The surface our binder covers is part helix and part strand, with a few loops at its margins. It belongs to a DUF1902 domain-containing protein from Candidatus Kaiserbacteria, and the binder is a 77-residue miniprotein. All the structures and binding outcomes here are computed predictions, and none has been measured in an experiment.

Here is the target: MNTFEKGTVKILLYKDTESGVWYGSALEFNLTVDGDDREVVFLELSRAIKDYIVSAREIGSAALLNQEADPDLLALWYAHSENRALATPSPYTPYLAGTESIAHG

And here is the starting binder: MEEPDRREFFSDGRTITIEQDPERPSRFRIYYNSGEVEDVDVLSPEAEALKDDPDLRLVLRKMRDMYEDALEARARQ

Folding the sequences together gives this model.
């Protein structure tokens, strides 16, 4: 369970296979950024995470840091992190799954 | 001593874990799921070799962000 000073959030960098648009999501925050360049999207996600945590702290709501993730993205995160195919095709091509620390973001 | 700042990345069947040295924040240890370990100084010219691998290129960018964040945190103290 995340607090304002401790925890982790799952991050996913992925592409809409049809459009080619890149996305970066912080799953437990339901926070998504998009763009045409995966490195830019990755860095923008990192900044957005930091800003989101600051905002959650200012609001005083730890619930904002512990949301239920989109089940399709969560499945993609686990499948990619475990190097396995999904049972059902996804419209997204995952590139990178990872974690981000709340204490440092 | 504080616990090292740590991140995990999973791409193309590879797990890459980085740990930042809390006393020397430009210094990172990279762990690969192969069991290999690599020490990197993000300020060293040798770190540029990581850019040859698209995944490690993103990891290097993240390590540099973590270094900059550590510098900012120290400046506030």
């Amino acid at each position: 369970m995340n607090t304002f000073e401790k925890g982790t959030v799952k991050i996913l960098l992925y592409k809409d296979t049809e459009s080619g648009v890149w996305y970066g999501s912080a799953l437990e925050f339901n926070l998504t950024v998009d763009g045409d360049d995966r490195e830019v999207v990755f860095l923008e996600l990192s900044r957005a995470i930091k800003d989101y945590i600051v905002s959650a702290r200012e609001i005083g709501s730890a619930a904002l840091l512990n949301q239920e993730a989109d089940p399709d993205l969560l499945a993609l995160w686990y499948a990619h992190s475990e190097n396995r195919a999904l049972a059902t095709p996804s419209p997204y091509t995952p590139y990178l799954a990872g974690t981000e620390s709340i204490a440092h973001g | 001593m504080e616990e090292p700042d740590r991140r995990e990345f999973f791409s193309d069947g590879r797990t890459i874990t980085i740990e930042q040295d809390p006393e020397r924040p430009s210094r990172f240890r990279i762990y690969y799921n192969s069991g290999e370990v690599e020490d990197v100084d993000v300020l060293s010219p040798e770190a540029e070799a990581l850019k040859d691998d698209p995944d490690l290129r993103l990891v290097l960018r993240k390590m540099r962000d973590m270094y900059e964040d550590a510098l900012e945190a120290r400046a506030r103290q």

Each trial edits the best binder so far, which we call the incumbent. The starting design holds that place first, although it has no reliable modeled position on the target.

We begin with D to G at position 12 and K to A at position 62. These edits are predicted to leave the binder gripping the target more tightly. A definite pose appears, with A62, in the binder's second helix, resting against target F42, and G12, in a loop, grazing target H80 and N83. Alanine may fit where a long, charged lysine could not, though either edit could be responsible. Both carry forward.

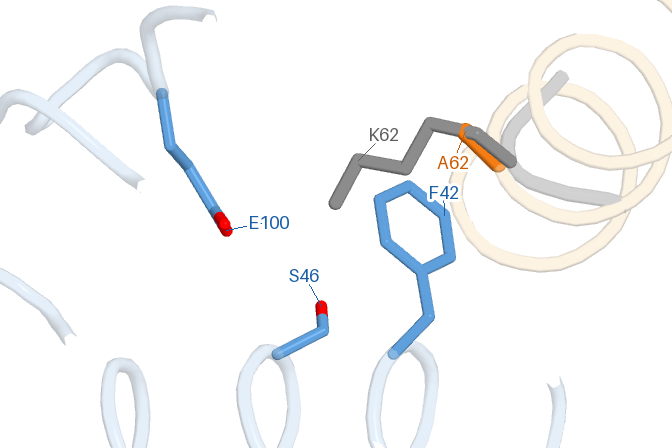
K to A at position 62 beside target F42, S46 and E100, with old side chains gray, new ones orange and target residues blue. The close-ups each come from a single predicted structure, whose polar contacts are dashed; the text goes by what most predictions agree on, which may be fewer bonds.

Next come R to K at position 7, D to N at 55 and L to Q at 58. Relative to the incumbent, this variant is predicted to bind far worse. No dependable pose survives. R7, on the binder's first strand, had hydrogen-bonded to the backbone of target T99 and formed a salt bridge with E100, which a shorter lysine may not manage together. D55 only brushed target Y95, but L58 lay against target E39, F42 and Y95, a largely aromatic site that polar glutamine may suit poorly.

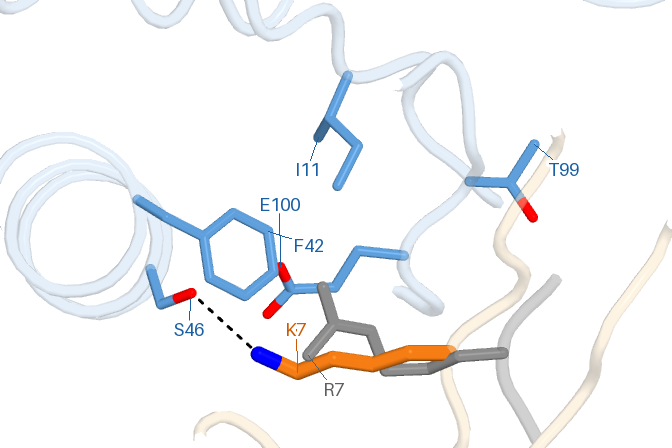
R to K at position 7, with target F42, T99 and E100.

Now take E to P at position 2, R to F at 7, G to A at 13 and D to L at 65. These edits are expected to render the binder far less potent at binding. Its placement becomes uncertain. Phenylalanine cannot pair with target E100 as R7 did, and leucine cannot replace D65's hydrogen bond to target S46 or its salt bridge to K50. The two loop positions had little or no contact to lose.

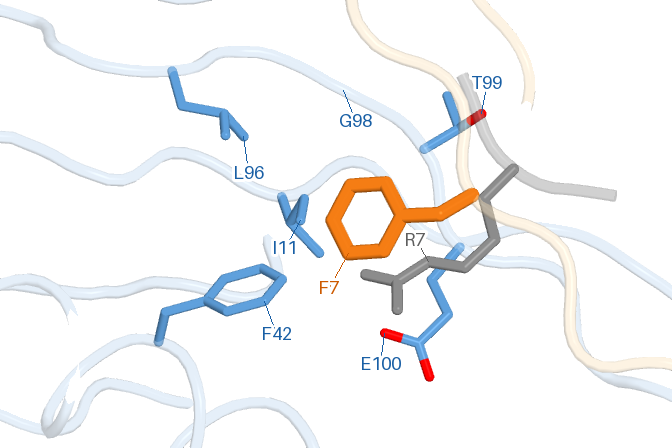
R to F at position 7, with target F42, T99 and E100.

The next trial makes M to P at position 1 and S to A at 11. As modeled, the binder holds on about as tightly as before. Position 1 stays off the target. Position 11 trades a hydrogen bond to the backbone of target Y95 for packing against L96, which binder L58 now also reaches. The exchange seems roughly even, and the incumbent stays.

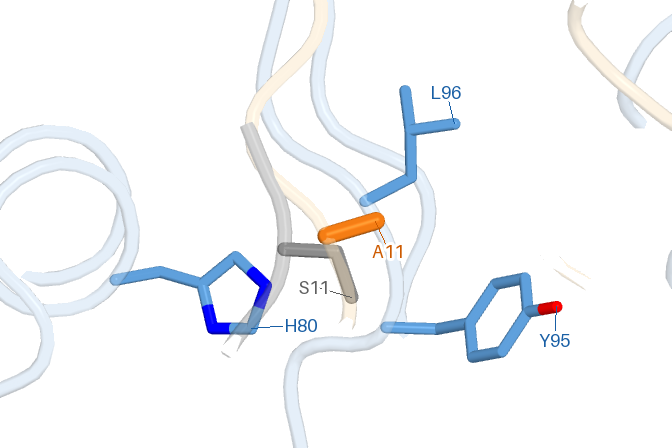
S to A at position 11, with target H80, Y95 and L96.

Along the second helix, we have R to H at position 61, A to G at 62, D to N at 69 and R to Y at 76. Against the incumbent, this set is predicted to bind worse. The model cannot place it with confidence. R61 and D69 had formed salt bridges with target E39 and K50, and R76 had hydrogen-bonded to the backbone of target G105. Glycine also removes the methyl group touching target F42 and may loosen the helix.

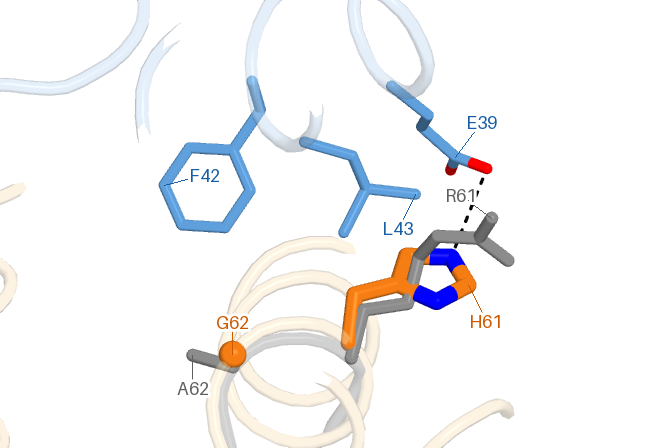
R to H at position 61 and A to G at 62, with target E39, F42 and L43.

Consider R to F at position 7, E to R at 8 and L to K at 58. Together they are expected to make a much weaker binder, and no clear pose emerges. The bridge from binder position 7 to target E100 is again forfeited, and a charge replaces the leucine against target F42 and Y95. E8 bonded to target T99 through its backbone, so its side chain's role is less clear.

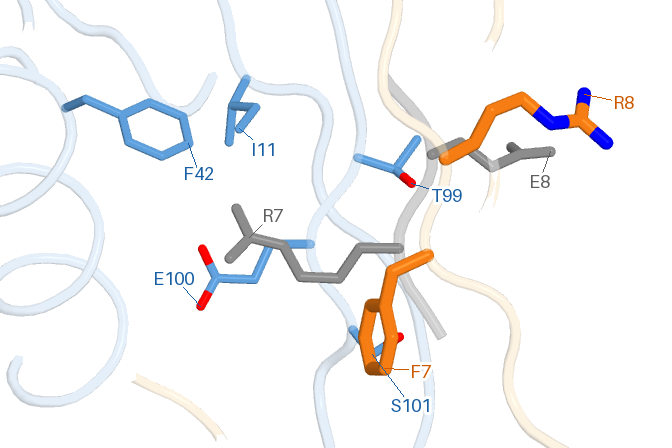
R to F at position 7 and E to R at 8, with target T99, E100 and S101.

Then we try D to R at position 5, R to L at 61 and A to F at 62. These are predicted to loosen the binder's hold. The pose is unresolved. D5 scarcely met target A103, while R61 paired with target E39 and lay on L43. Leucine keeps only the nonpolar character, and a phenylalanine at 62 may crowd target F42, where alanine sat comfortably.

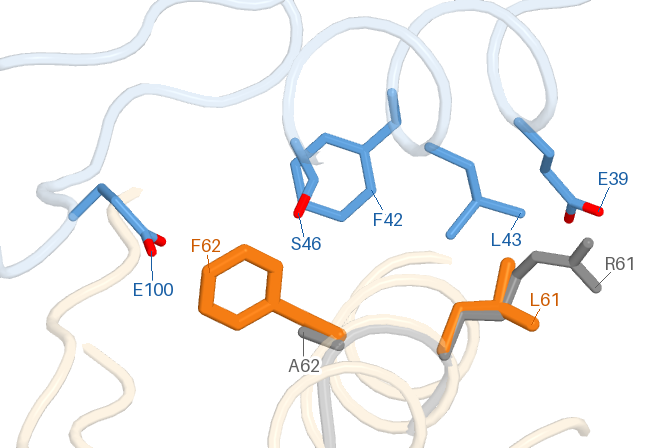
A to F at position 62 and R to L at 61, with target E39, F42 and L43.

Here the edits are G to V at position 13, P to E at 54 and R to L at 76. Compared with the incumbent, the variant is predicted to bind worse, with no trustworthy pose. Leucine cannot supply R76's hydrogen bond to target G105. G13 only skimmed target N83, and P54 target R38 and Y95, so contacts explain little there. Glycine and proline may instead be shaping the binder's backbone.

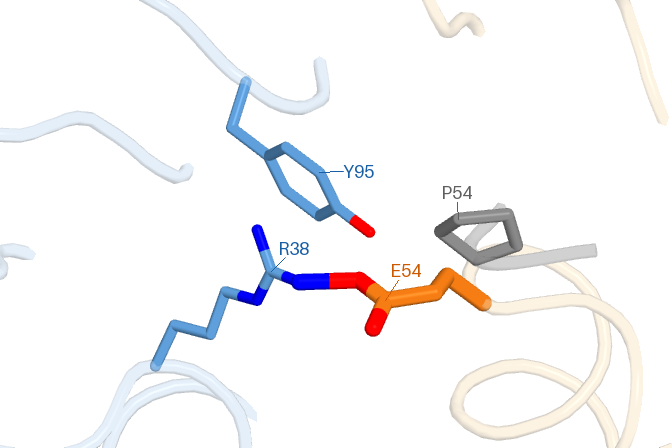
P to E at position 54, with target R38 and Y95.

We turn to R to K at position 6, E to M at 8 and L to A at 58. These are expected to render the binder far less potent. Again it finds no settled position. R6 and E8 bonded to target S101 and T99 through backbone atoms, which the replacements still have. That points suspicion at position 58, where alanine is probably too small to cover target F42 and Y95.

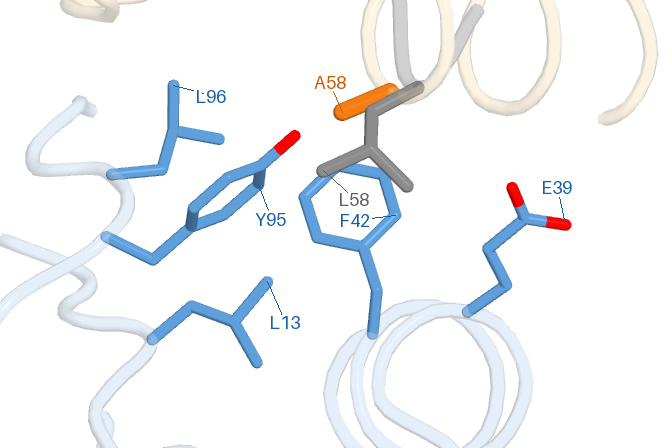
L to A at position 58, with target E39, F42 and Y95.

Now come S to A at position 11, E to A at 46, D to V at 55 and L to V at 71. As modeled, they leave the binder holding far more tightly. Where aspartate merely brushed target Y95, V55 packs against it, and binder R57 gains contact with target E39. A11 gives up serine's hydrogen bond for light touches on target H80, Y95 and L96, while positions 46 and 71 stay clear. Since A11 made little apparent difference earlier, nonpolar valine on the tyrosine ring is a plausible, though unproven, cause. All four carry forward.

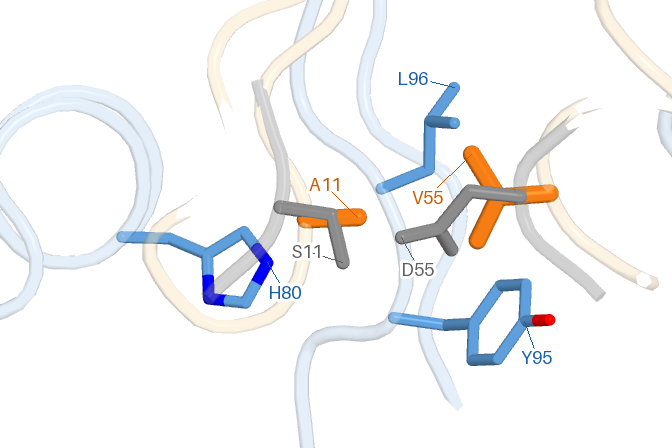
S to A at position 11 and D to V at 55, with target H80, Y95 and L96.

The following trial makes A to S at position 11, A to E at 46, V to D at 55 and R to H at 61. Relative to the new incumbent, it is predicted to bind worse. S11 and D55 both hydrogen-bond to target Y95, but valine's packing is gone, and E46 makes no steady contact. H61 still meets target L43 and hydrogen-bonds to E39 in place of the salt bridge. The added polar bonds apparently do not repay the losses.

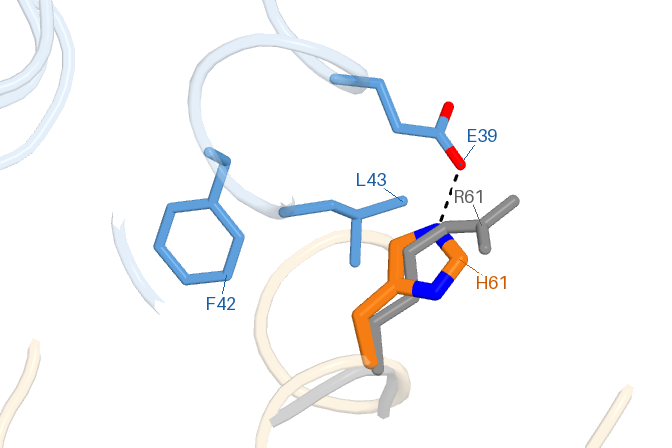
R to H at position 61, with target E39, F42 and L43.

Next are R to A at position 6, F to Y at 10, R to N at 61 and D to R at 69. These are expected to lower the binder's potency. A6 loses the backbone bond to target S101. Y10 keeps phenylalanine's contacts with target W77, S81 and A97 but loses H80 and G98. N61 hydrogen-bonds to target E39 instead of bridging it. And R69, despite bonding to the backbone of target S46, sets a positive charge beside K50, likely turning attraction into repulsion.

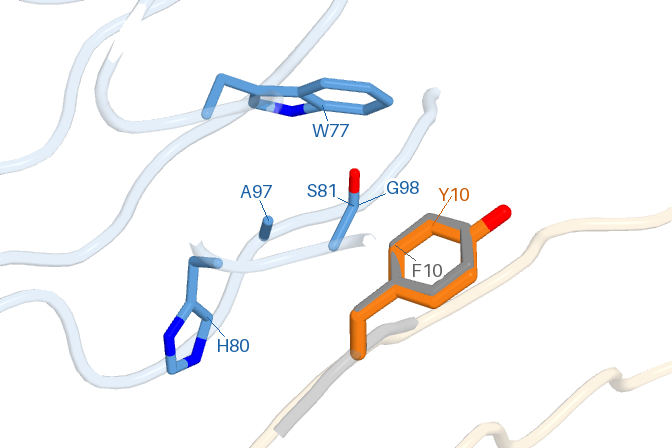
F to Y at position 10, with target W77, H80, S81, A97 and G98.

Take E to D at position 8, F to M at 9 and R to H at 61. The binder is predicted to end up less tightly bound. D8 preserves the backbone bonds to target T99. M9 keeps target L96 but loses phenylalanine's contact with F42. H61 reaches that ring, yet again exchanges the salt bridge to target E39 for a hydrogen bond. Either loss could matter, and binder A11's new packing on target L96 seems not to compensate.

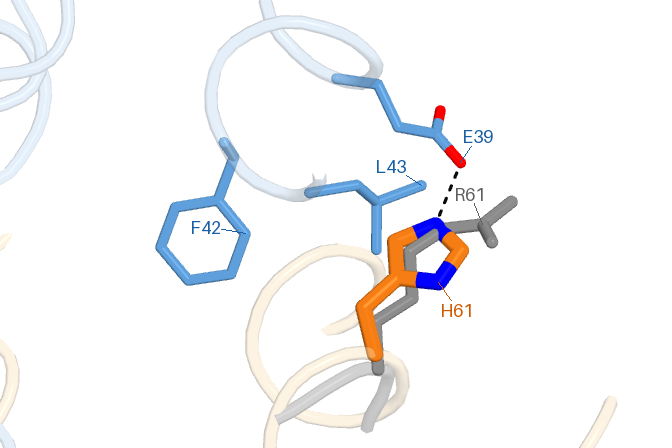
R to H at position 61, with target E39, F42 and L43.

We move to F to Y at position 10, L to N at 58 and A to L at 62. Beside the incumbent, this combination is predicted to bind far worse. No convincing pose remains. Y10 was compatible with a pose before, so the likelier trouble lies around target F42, where binder position 58 turns polar and 62 turns bulky.

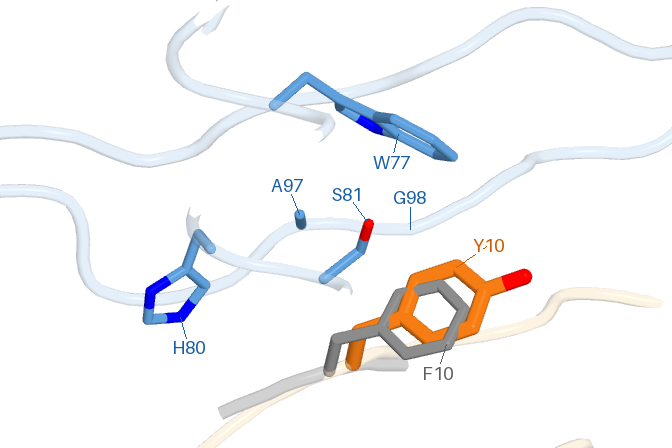
F to Y at position 10, with target W77, H80, S81, A97 and G98.

Now we have S to G at position 44, A to R at 49 and R to Y at 61. These are expected to render the binder more potent. Y61 keeps the packing on target L43 and gives up the salt bridge to E39, which binder R57 makes in this design. A broad ring may suit that leucine, but positions 44 and 49, though off the interface, could contribute through the binder's fold. All three carry forward.

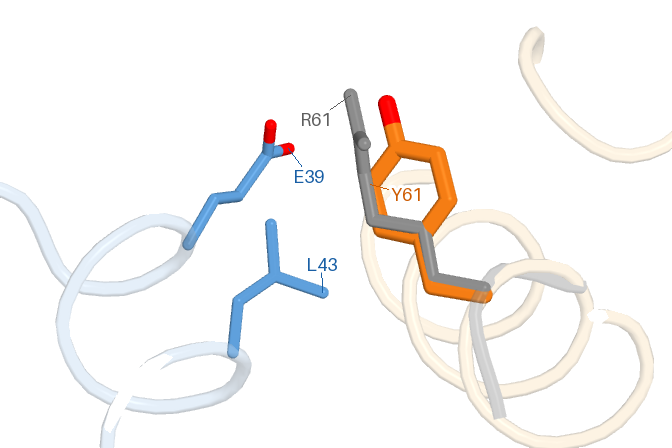
R to Y at position 61, with target E39 and L43.

Then come M to L at position 1, E to L at 2, F to L at 10 and P to E at 54. As modeled, they leave the binder much more loosely bound. Its pose becomes uncertain. Positions 1, 2 and 54 had slight contact at most. F10, however, nestled among target W77, S81, A97 and G98, a space that leucine may underfill.

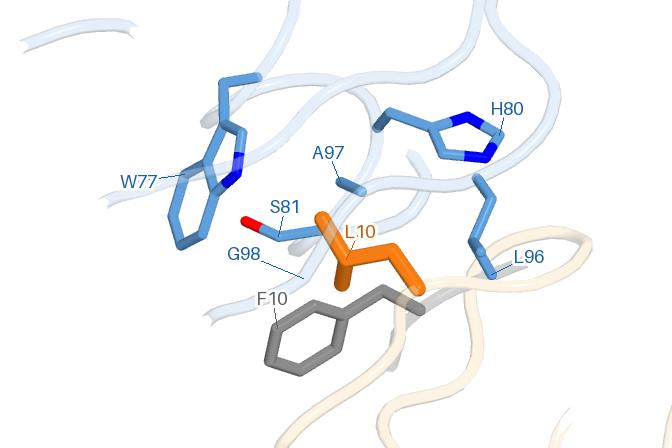
F to L at position 10, with target W77, S81, A97 and G98.

Consider also R to N at position 6, F to L at 10 and V to L at 55. Relative to the incumbent, this variant is predicted to bind far worse. Here a pose persists, so we can see what goes missing. L10 keeps target S81 and A97 but loses W77, H80 and G98. N6 no longer hydrogen-bonds to target S101, L55 only grazes target Y95 and L96, and binder A62 leaves target F42. Hydrophobicity alone seems insufficient without the matching shape.

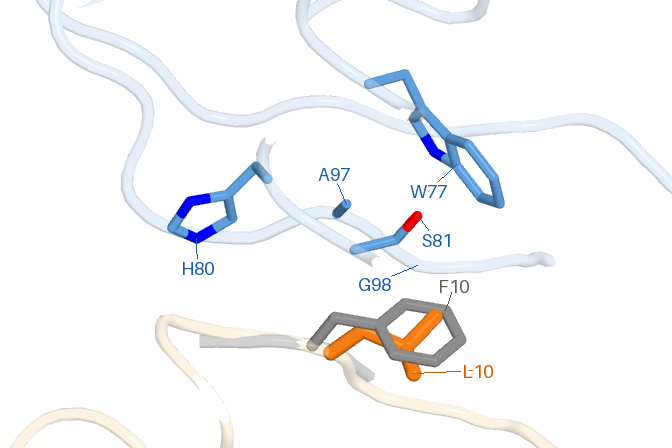
F to L at position 10, with target W77, H80, S81, A97 and G98.

The best design overall is therefore the one that acquired Y61. It carries the edits G12, A62, A11, A46, V55, V71, G44, R49 and Y61, has a confidently modeled interface, and is predicted to bind far better than the start.

Its sequence is: MEEPDRREFFAGGRTITIEQDPERPSRFRIYYNSGEVEDVDVLGPAAERLKDDPVLRLVLYAMRDMYEDAVEARARQ

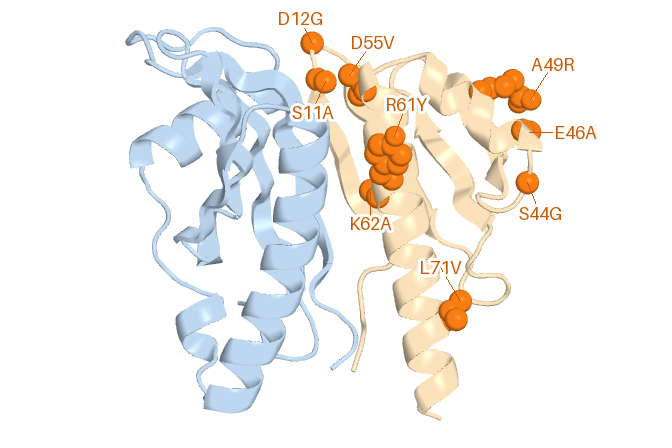
The final complex, with the target pale blue, the binder pale orange and side chains that differ from the start as orange spheres.

So what does this target want? Most edits came in groups, so we are inferring, but the predictions favor a binder strand whose backbone, at positions 6, 8 and 10, bonds to target S101, T99 and A97. That strand should offer arginine at 7 for target E100, phenylalanine at 9 for L96, and phenylalanine at 10 for the pocket by W77.

On the binder's second helix, they favor valine at 55 against target Y95, leucine at 58 against F42 and Y95, tyrosine at 61 on L43, and a small alanine at 62 facing F42. Around these sit complementary charges, with binder R57 pairing with target E39, and binder D65 and D69 with K50, although D65 also lies near the like-charged target E100.

They disfavor polar or shortened side chains at binder position 58, bulk or glycine at 62, leucine or tyrosine at 10, loss of the arginine at 7, and positive charge facing target K50.